Target, a CBM20 domain-containing protein from Verrucomicrobiota: MKKTTTKITKAASSSSRPAAARPARKAPAKKPAARTTSTKINATIDVGFGNTLYIRGEGPGLSWDRGLAMDCTADDQWTITISDAATPIVFKFLLNDTTWCAGNDYTVEPGGSTTVTPIF
Starting binder, a nanobody: QVQLQESGGGLVQAGGSLRLSCAASGSTFSITQMGWYRQAPGKEREFVAGIISRSKTYYADSVKGRFTISRDNDTVYLQMNSLKPEDTAVYYCAAIVIDYSLGNRRYDYWGQGTQVTVSS

The predicted pose of the binder on its target:
């Protein structure tokens, strides 16, 4: 896998996601990947004992209907690596795959890396 | 499959001390959270203490200042000082594991429990 560092670039409108609604956003037209890519998404947040941070979105292995548990590498550090993205990844975080974080969806370019602090 | 084995329970007089141990085995992935819960007769299971990763500890208000959780690799300990009759319960070890081979699913594991009885 090849790695490229890219800052998160998107702030979607704050009211684009009603509570419990499914997103309508579609990814841009896909371009062929030149090489395999590794995209890293990190969150800095202490969610307390017994809680797990999840990610949902648009990208390889991601879905808006079921979250993936993120890897807890420290008491306030959560990470997941997404392989083979060819278009920007759109994502948002949940506590225990039930409670959405506040604000707009996040984005990260294929091969990039982003670190955010979600608010619940 | 993760297996948790508690030890160190027993009968102790009020004001006394006990140290519980819980050894985890069989985990393919790092155990990110380990902790202790307890259940007294006729009551629901309640949180006692937890530790995330290497160092961040959490305590129920009823045990703060009297109990200390610590962790060495995949073994977690609960030092219980100044024990009260109200601490009488079955103490359960718990562990949270993320299974990355199954699409980042969270699994919770529990021990069989060890009895702590605090007499007046």
């Amino acid at each position: 896998m090849k790695k490229t560092t890219t800052k998160i670039t998107k702030a979607a409108s704050s009211s684009s996601r009603p509570a419990a609604a499914r997103p309508a956003r579609k990814a841009p037209a896909k371009k062929p990947a030149a090489r395999t890519t590794s995209t890293k998404i990190n969150a800095t947040i202490d969610v307390g004992f017994g809680n797990t941070l999840y990610i949902r979105g648009e990208g390889p292995g991601l879905s808006w209907d079921r979250g993936l548990a993120m890897d807890c590498t420290a008491d306030d550090q959560w990470t997941i690596t997404i392989s083979d993205a060819a278009t920007p990844i759109v994502f948002k975080f949940l506590l225990n795959d039930t409670t959405w974080c506040a604000g707009n969806d996040y984005t990260v370019e294929p091969g990039g890396s982003t670190t955010v602090t979600p608010i619940f | 499959q993760v297996q948790l084995q508690e030890s160190g329970g027993g009968l102790v007089q009020a004001g006394g001390s006990l140290r519980l141990s819980c050894a985890a085995s069989g985990s393919t992935f790092s155990i990110t959270q380990m902790g202790w819960y307890r259940q007294a007769p006729g009551k629901e299971r309640e949180f006692v203490a937890g530790i995330i990763s290497r160092s961040k500890t959490y305590y129920a208000d009823s045990v703060k200042g009297r109990f200390t959780i610590s962790r060495d690799n995949d073994t977690v300990y609960l030092q219980m000082n100044s024990l009260k009759p109200e601490d009488t319960a079955v103490y359960y070890c718990a562990a949270i594991v993320i299974d990355y081979s199954l699409g980042n699913r969270r699994y919770d594991y529990w021990g069989q429990g060890t009895q702590v009885t605090v007499s007046s």

The nanobody docks on a site made of target strands and loops. Target F49 lies at its center, touched by binder Q33, Y37, F47, I52 and Y58. Y58 also hydrogen-bonds to target D46. From CDR3, I98 and N104 pack on target A69, Y100 hydrogen-bonds to target D71, and R106 hydrogen-bonds to target T52 and the backbone of target G50. Binder residues are numbered sequentially along the chain, not by an antibody scheme. Structures and binding effects here are all computed, not measured. Each trial mutates the working design, the best one so far.

## Trial 1: CDR2 and CDR3

What does Y58->L/R106->S do to the starting design? It brings a large predicted loss, and the working design stays as it was. Y58 hydrogen-bonds to target D46 and packs on target G48 and F49, while R106 reaches target T52 and the backbone of target G50. The model of the variant is too uncertain to show what replaces these contacts. One likely factor is that leucine has no polar group to offer D46.

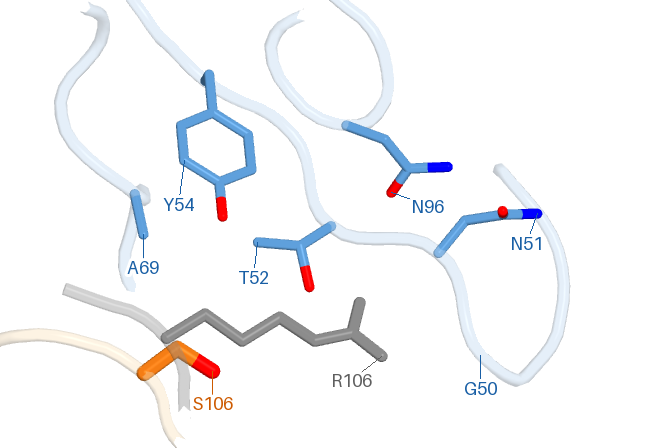
Close-up of R106->S, with the old side chain gray, the new one orange and target residues including G50, N51 and T52 blue; the variant is laid onto the earlier pose. Each close-up shows one of several predicted models, with close polar atoms joined by dashes; a bond that most other predictions lack is treated as absent in the text.

## Trial 2: CDR1 and CDR2

If Y58 becomes methionine instead, alongside a change in CDR1, does T32->Y/Y58->M fare differently? No: this too is a large predicted loss, and neither mutation is kept. T32 only comes near target D71, whereas Y58 holds D46, G48 and F49. The variant's placement can't be trusted, so its contacts remain unknown. Methionine, like leucine, lacks tyrosine's hydroxyl, which probably costs the bond to D46.

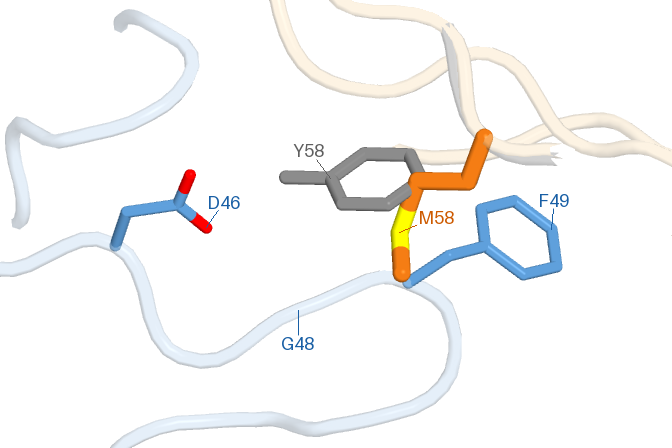
Close-up of Y58->M at target D46, G48 and F49, with the variant laid onto the earlier pose.

## Trial 3: CDR2 and CDR3

How does the design respond to G50->A/I98->M, two modest changes in size? With a large predicted loss, so the working design is unchanged. Binder G50 sits close to target F49, and I98 packs on target A69. No reliable model shows the new side chains in place. Even alanine's small methyl group may crowd F49, though the trial can't separate the two mutations.

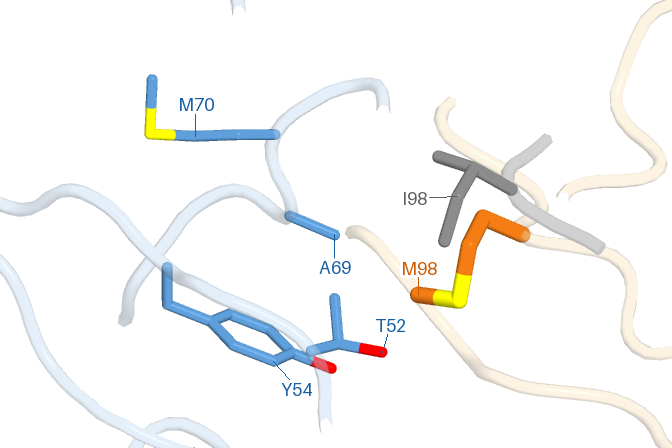
Close-up of I98->M near target T52, Y54, A69 and M70.

## Trial 4: CDR3

Can a larger aromatic ring and a bare glycine serve CDR3, as in Y100->W/N104->G? The result is a predicted loss, and the working design stands. W100 gives up the hydrogen bond to target D71 but still packs there, and adds packing on target A69 and M70. G104 keeps its backbone-to-backbone bond with A69, but loses the side-chain bond to A69's backbone and the packing on L68 and A69. The extra aromatic surface apparently doesn't repay the lost polar contacts.

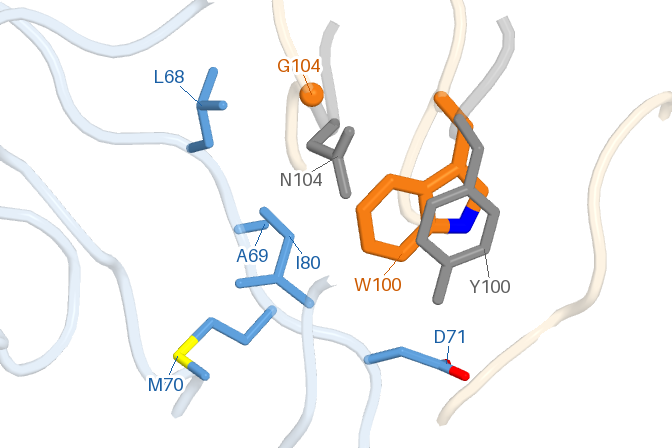
Close-up of Y100->W and N104->G, with target L68, A69, M70, D71 and I80.

## Trial 5: all three CDRs

What follows from G35->N/G50->I/Y58->F/G103->K, which fills three glycine positions and removes one hydroxyl? A large predicted loss follows, and nothing is carried forward. Binder G35 and G50 both lie near target F49, G103 lies near target R66 and L68, and Y58 holds D46, G48 and F49. The variant has no dependable pose to compare. Added bulk at the glycines beside F49 is a plausible cause, but four mutations share the result.

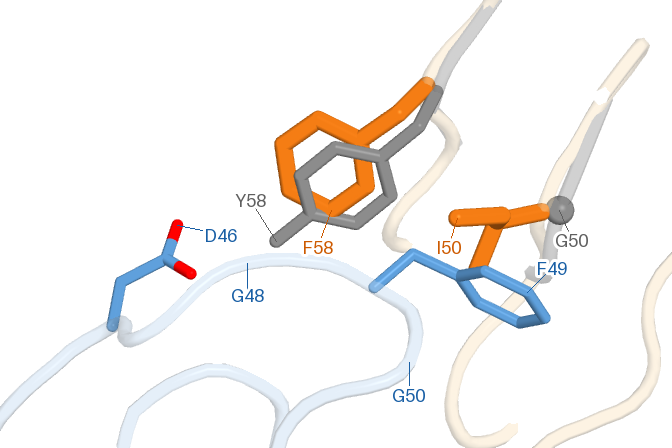
Close-up of Y58->F and G50->I around target D46, G48, F49 and G50, with the variant laid onto the earlier pose.

## Trial 6: CDR1 and CDR2

What if a positive charge enters CDR1 while CDR2 loses a side chain, as in S30->R/S53->G? This is a predicted gain, and both mutations join the working design. S30 has no steady contact with the target; R30 forms a salt bridge with target D71, hydrogen-bonds to the backbone of C72 and packs on T73. G53 makes only a loose approach to D75, as S53 did to T73 and A74. Nearby, the backbone of R54 and residue S55 now hydrogen-bond to D75. The opposite charges of R30 and D71 probably help, though G53 may contribute.

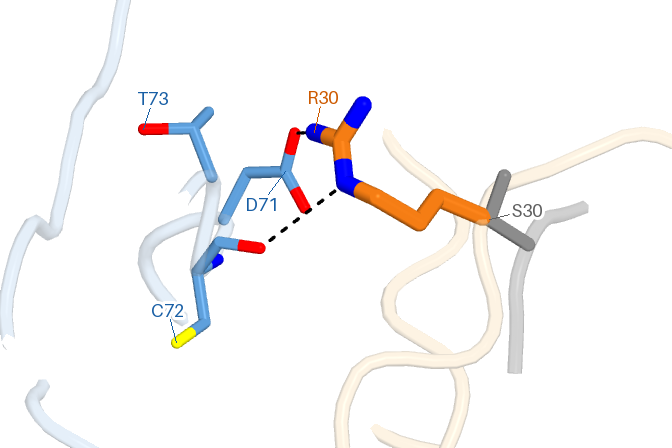
Close-up of S30->R beside target D71, C72 and T73.

## Trial 7: CDR1 and CDR2

Is any positive charge at position 30 enough, if the mutations are R30->K/I51->T? Here there is a predicted loss, and the working design keeps R30 and I51. K30 retains the salt bridge with target D71 and the bond to C72's backbone, but no longer packs on T73. T51, like I51, merely approaches F49. Meanwhile I52 trades packing on G48 and F49 for C72 and W78. Lysine's smaller contact surface may matter, but I51->T is not ruled out.

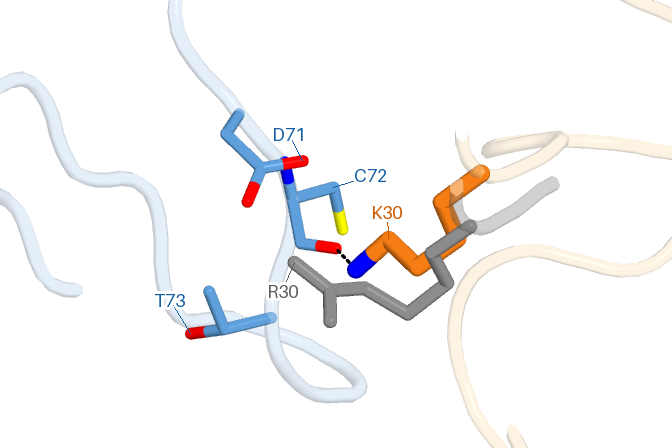
Close-up of R30->K with target D71, C72 and T73.

## Trial 8: CDR1 and CDR2

What happens when one small hydroxyl residue replaces another and a ring enters CDR2, in T32->S/S55->H? A predicted gain results, and both mutations are carried forward. S32 packs on target C72 just as T32 did. H55 keeps its backbone hydrogen bond to target D75 but loses the additional bond S55 made there. These contacts don't explain the improvement.

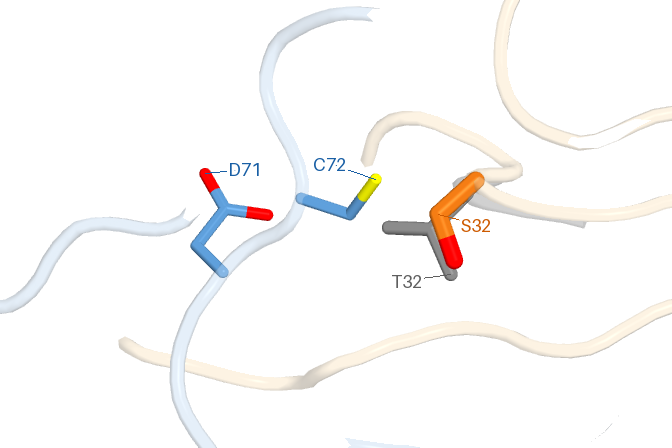
Close-up of T32->S near target D71 and C72.

## Trial 9: all three CDRs

How well does the interface tolerate R30->L/Y58->R/I98->N/G103->I, which shuffles charged, polar and greasy side chains? Poorly: the predicted loss is large, and the working design remains. At stake are R30's salt bridge with target D71, Y58's contacts with D46, G48 and F49, and I98's packing on A69, M70 and D71. G103 only nears L68. The new arrangement can't be modelled with confidence. Leucine can't pair with D71's charge, which may be part of the cause.

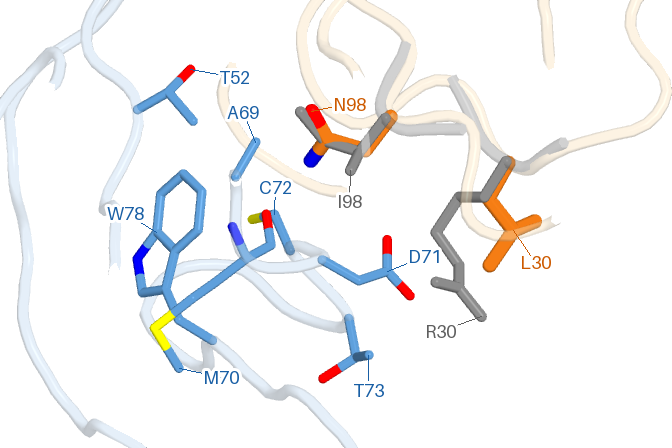
Close-up of I98->N and R30->L with target residues including A69, M70, D71 and T73, the variant laid onto the earlier pose.

## Trial 10: CDR1 and CDR2

With fewer changes around it, what does the loss of one hydroxyl do in G35->R/Y58->F? The pair gives a large predicted loss and is dropped. Binder G35 sits close to target F49, and Y58 bonds to D46 while packing on G48 and F49. The resulting interface is unresolved. Phenylalanine keeps the ring but can't make tyrosine's side-chain hydrogen bond, a likely handicap, although arginine at position 35 may do as much harm.

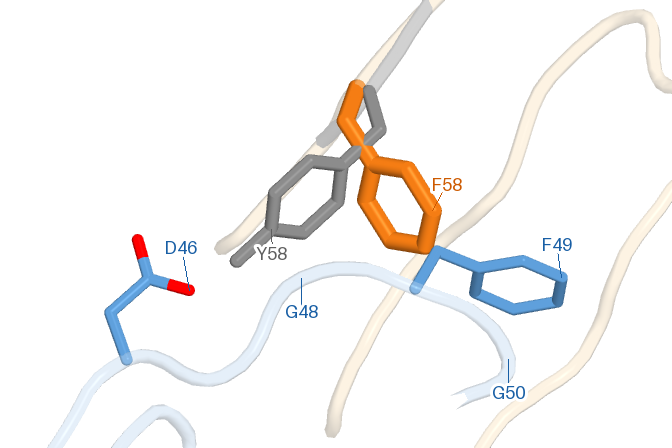
Close-up of Y58->F with target D46, G48, F49 and G50, the variant laid onto the earlier pose.

## Trial 11: CDR3

Does trimming one carbon and removing a charge, I96->V/R105->T, matter? It does, with a large predicted loss, and I96 and R105 stay. I96 packs on target G50, but V96 only comes near T52. R105 sits near the like-charged target R66, and T105 has no steady contact. Elsewhere, S32 loses C72, I52 loses D75 and I98 loses M70. Valine's smaller size may weaken the packing, but relief from R105's like charge evidently doesn't rescue the pair.

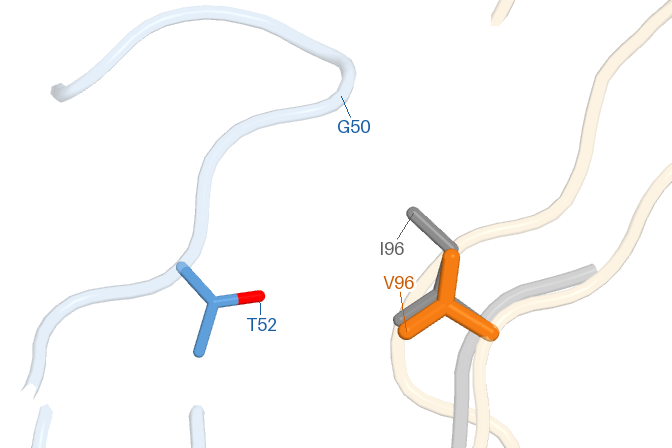
Close-up of I96->V with target G50 and T52.

## Trial 12: CDR2 and CDR3

Could lysine near an acidic residue and a ring over a greasy patch help, as G53->K/I98->F? The answer is a large predicted loss, leaving the working design alone. G53 lies near target D75, and I98 packs on A69, M70 and D71. No trustworthy pose shows whether K53 meets D75. Phenylalanine may simply be too bulky for isoleucine's place, but the mutations aren't separated.

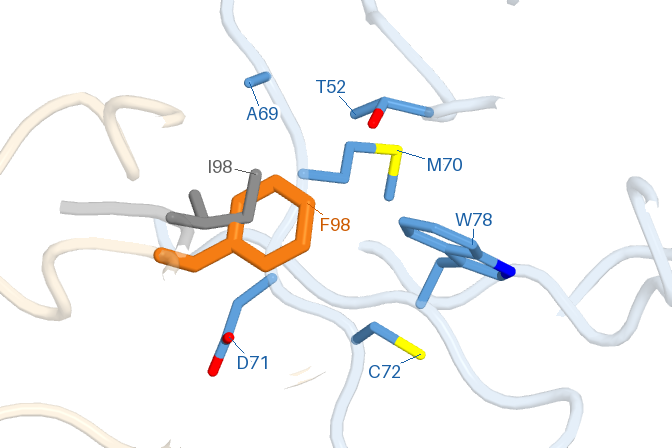
Close-up of I98->F around target residues including A69, M70 and D71, with the variant laid onto the earlier pose.

## Trial 13: CDR2 and CDR3

What becomes of the interface under I52->M/Y100->I/R106->E/D108->S? There is a predicted gain, and all four mutations enter the working design. The pose shifts. M52 keeps packing on target G48 and trades F49 and D75 for C72 and W78. I100 only approaches D71, E106 hydrogen-bonds to T52 and Y54, and S108, like D108, has no steady contact. K56 gains a salt bridge with D76, while R30 loses its own with D71. The new charge pairing may help offset that loss, but no single mutation earns the credit.

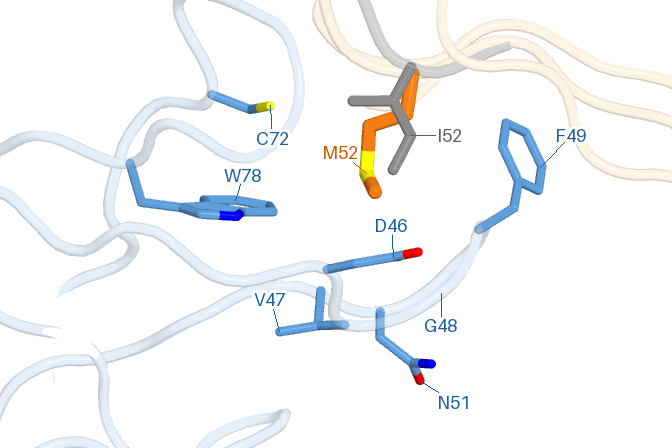
Close-up of I52->M with target residues including G48, F49, C72 and W78, the old binder laid onto the new pose.

## Trial 14: CDR3

Would a broad aromatic side chain improve on glutamate, in I96->L/E106->W? The outcome is a large predicted loss, and the working design holds. L96 still packs on target G50. W106 packs on T52, Y54, A69, C72 and W78 and makes hydrogen bonds, while R30 regains its salt bridge with D71. Against this, M52 loses W78, and the backbones of R54 and H55 lose D75. The contacts, richer in places, don't account for so large a drop.

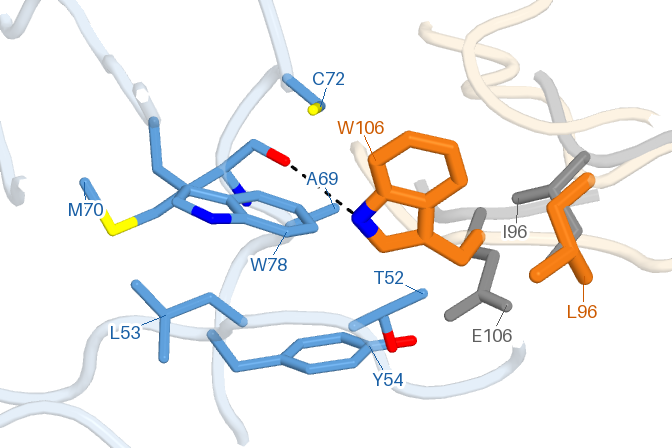
Close-up of E106->W and I96->L with target residues including T52, Y54, A69 and W78.

## Trial 15: CDR2 and CDR3

What if CDR2 takes on charge and a larger ring, through G50->D/M52->R/Y58->W/I96->T? A large predicted loss follows, and none of the four is kept. M52 packs on target G48, C72 and W78; Y58 holds D46, G48 and F49; I96 packs on G50; binder G50 nears F49. The model can't settle where the replacements go. Arginine's charge probably suits M52's greasy surroundings badly, but the blame can't be divided.

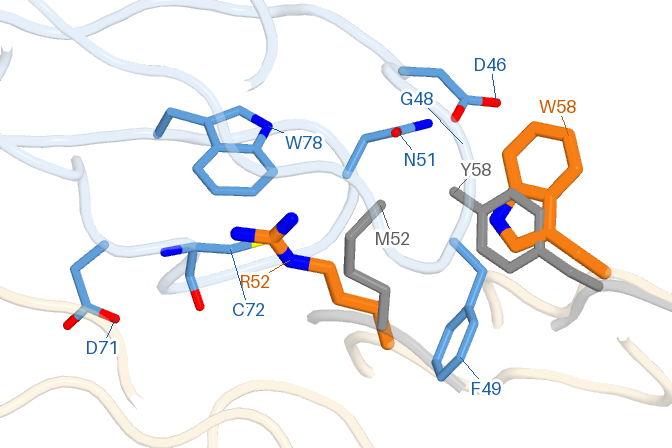
Close-up of M52->R and Y58->W with target residues including D46, F49, C72 and W78, the variant laid onto the earlier pose.

## Trial 16: CDR1 and CDR2

Can lysine replace Y58 beside an acidic residue, in Q33->T/M34->W/G53->N/Y58->K? The set yields a large predicted loss, and the working design is retained. Q33 packs on target F49 and hydrogen-bonds to the backbones of G50 and N51. M34 sits near F49, and G53 near C72, A74 and D75. No firm pose emerges for the variant. K58 could attract D46 by charge, but it lacks the ring that packs on F49, a possible weakness.

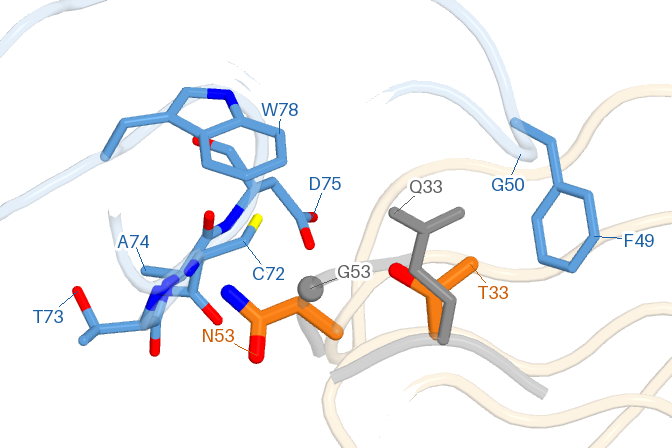
Close-up of G53->N and Q33->T with target residues including F49, G50, A74 and D75, the variant laid onto the earlier pose.

## The design that remains

The working design after trial 13 is the overall best, a large predicted gain over the start: QVQLQESGGGLVQAGGSLRLSCAASGSTFRISQMGWYRQAPGKEREFVAGIMGRHKTYYADSVKGRFTISRDNDTVYLQMNSLKPEDTAVYYCAAIVIDISLGNREYSYWGQGTQVTVSS

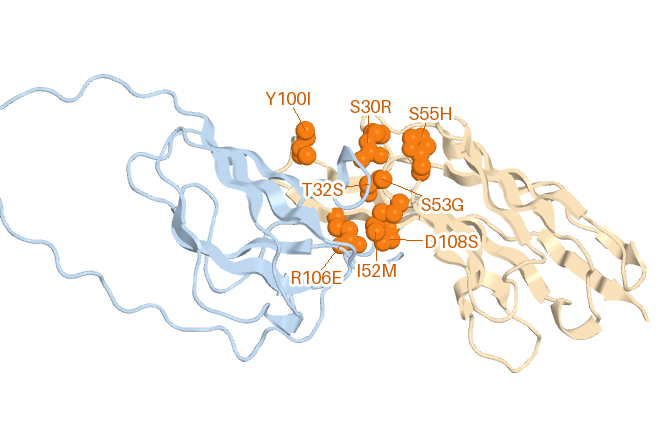
The whole final complex, with the target pale blue, the binder pale orange and the side chains that differ from the start as orange spheres.

## What this target wants from a binder

The predictions favor an aromatic residue with a hydroxyl at binder position 58, where Y58 serves both target D46 and F49. Leucine, methionine, phenylalanine, arginine, tryptophan and lysine all accompany large predicted losses there, though never alone. Around F49, they also favor keeping Q33 and leaving G35 and G50 without side chains.

In CDR3, isoleucine is favored at 96 and 98, against target G50 and the A69 to D71 stretch; every replacement tried comes with a large loss. N104 looks worth keeping for its bonds to A69's backbone. At 106, glutamate facing T52 and Y54 belongs to a winning set, while serine and tryptophan belong to losing ones.

In CDR2, a flexible, greasy M52 suits C72 and W78, and a bare G53 fares better than lysine or asparagine. K56 suits the acidic D46 and D76. At position 30, arginine fares better than lysine or leucine, but its salt bridge with D71 is absent from the final model, so its value there is uncertain. Because most mutations came in groups, these are leanings, not rules.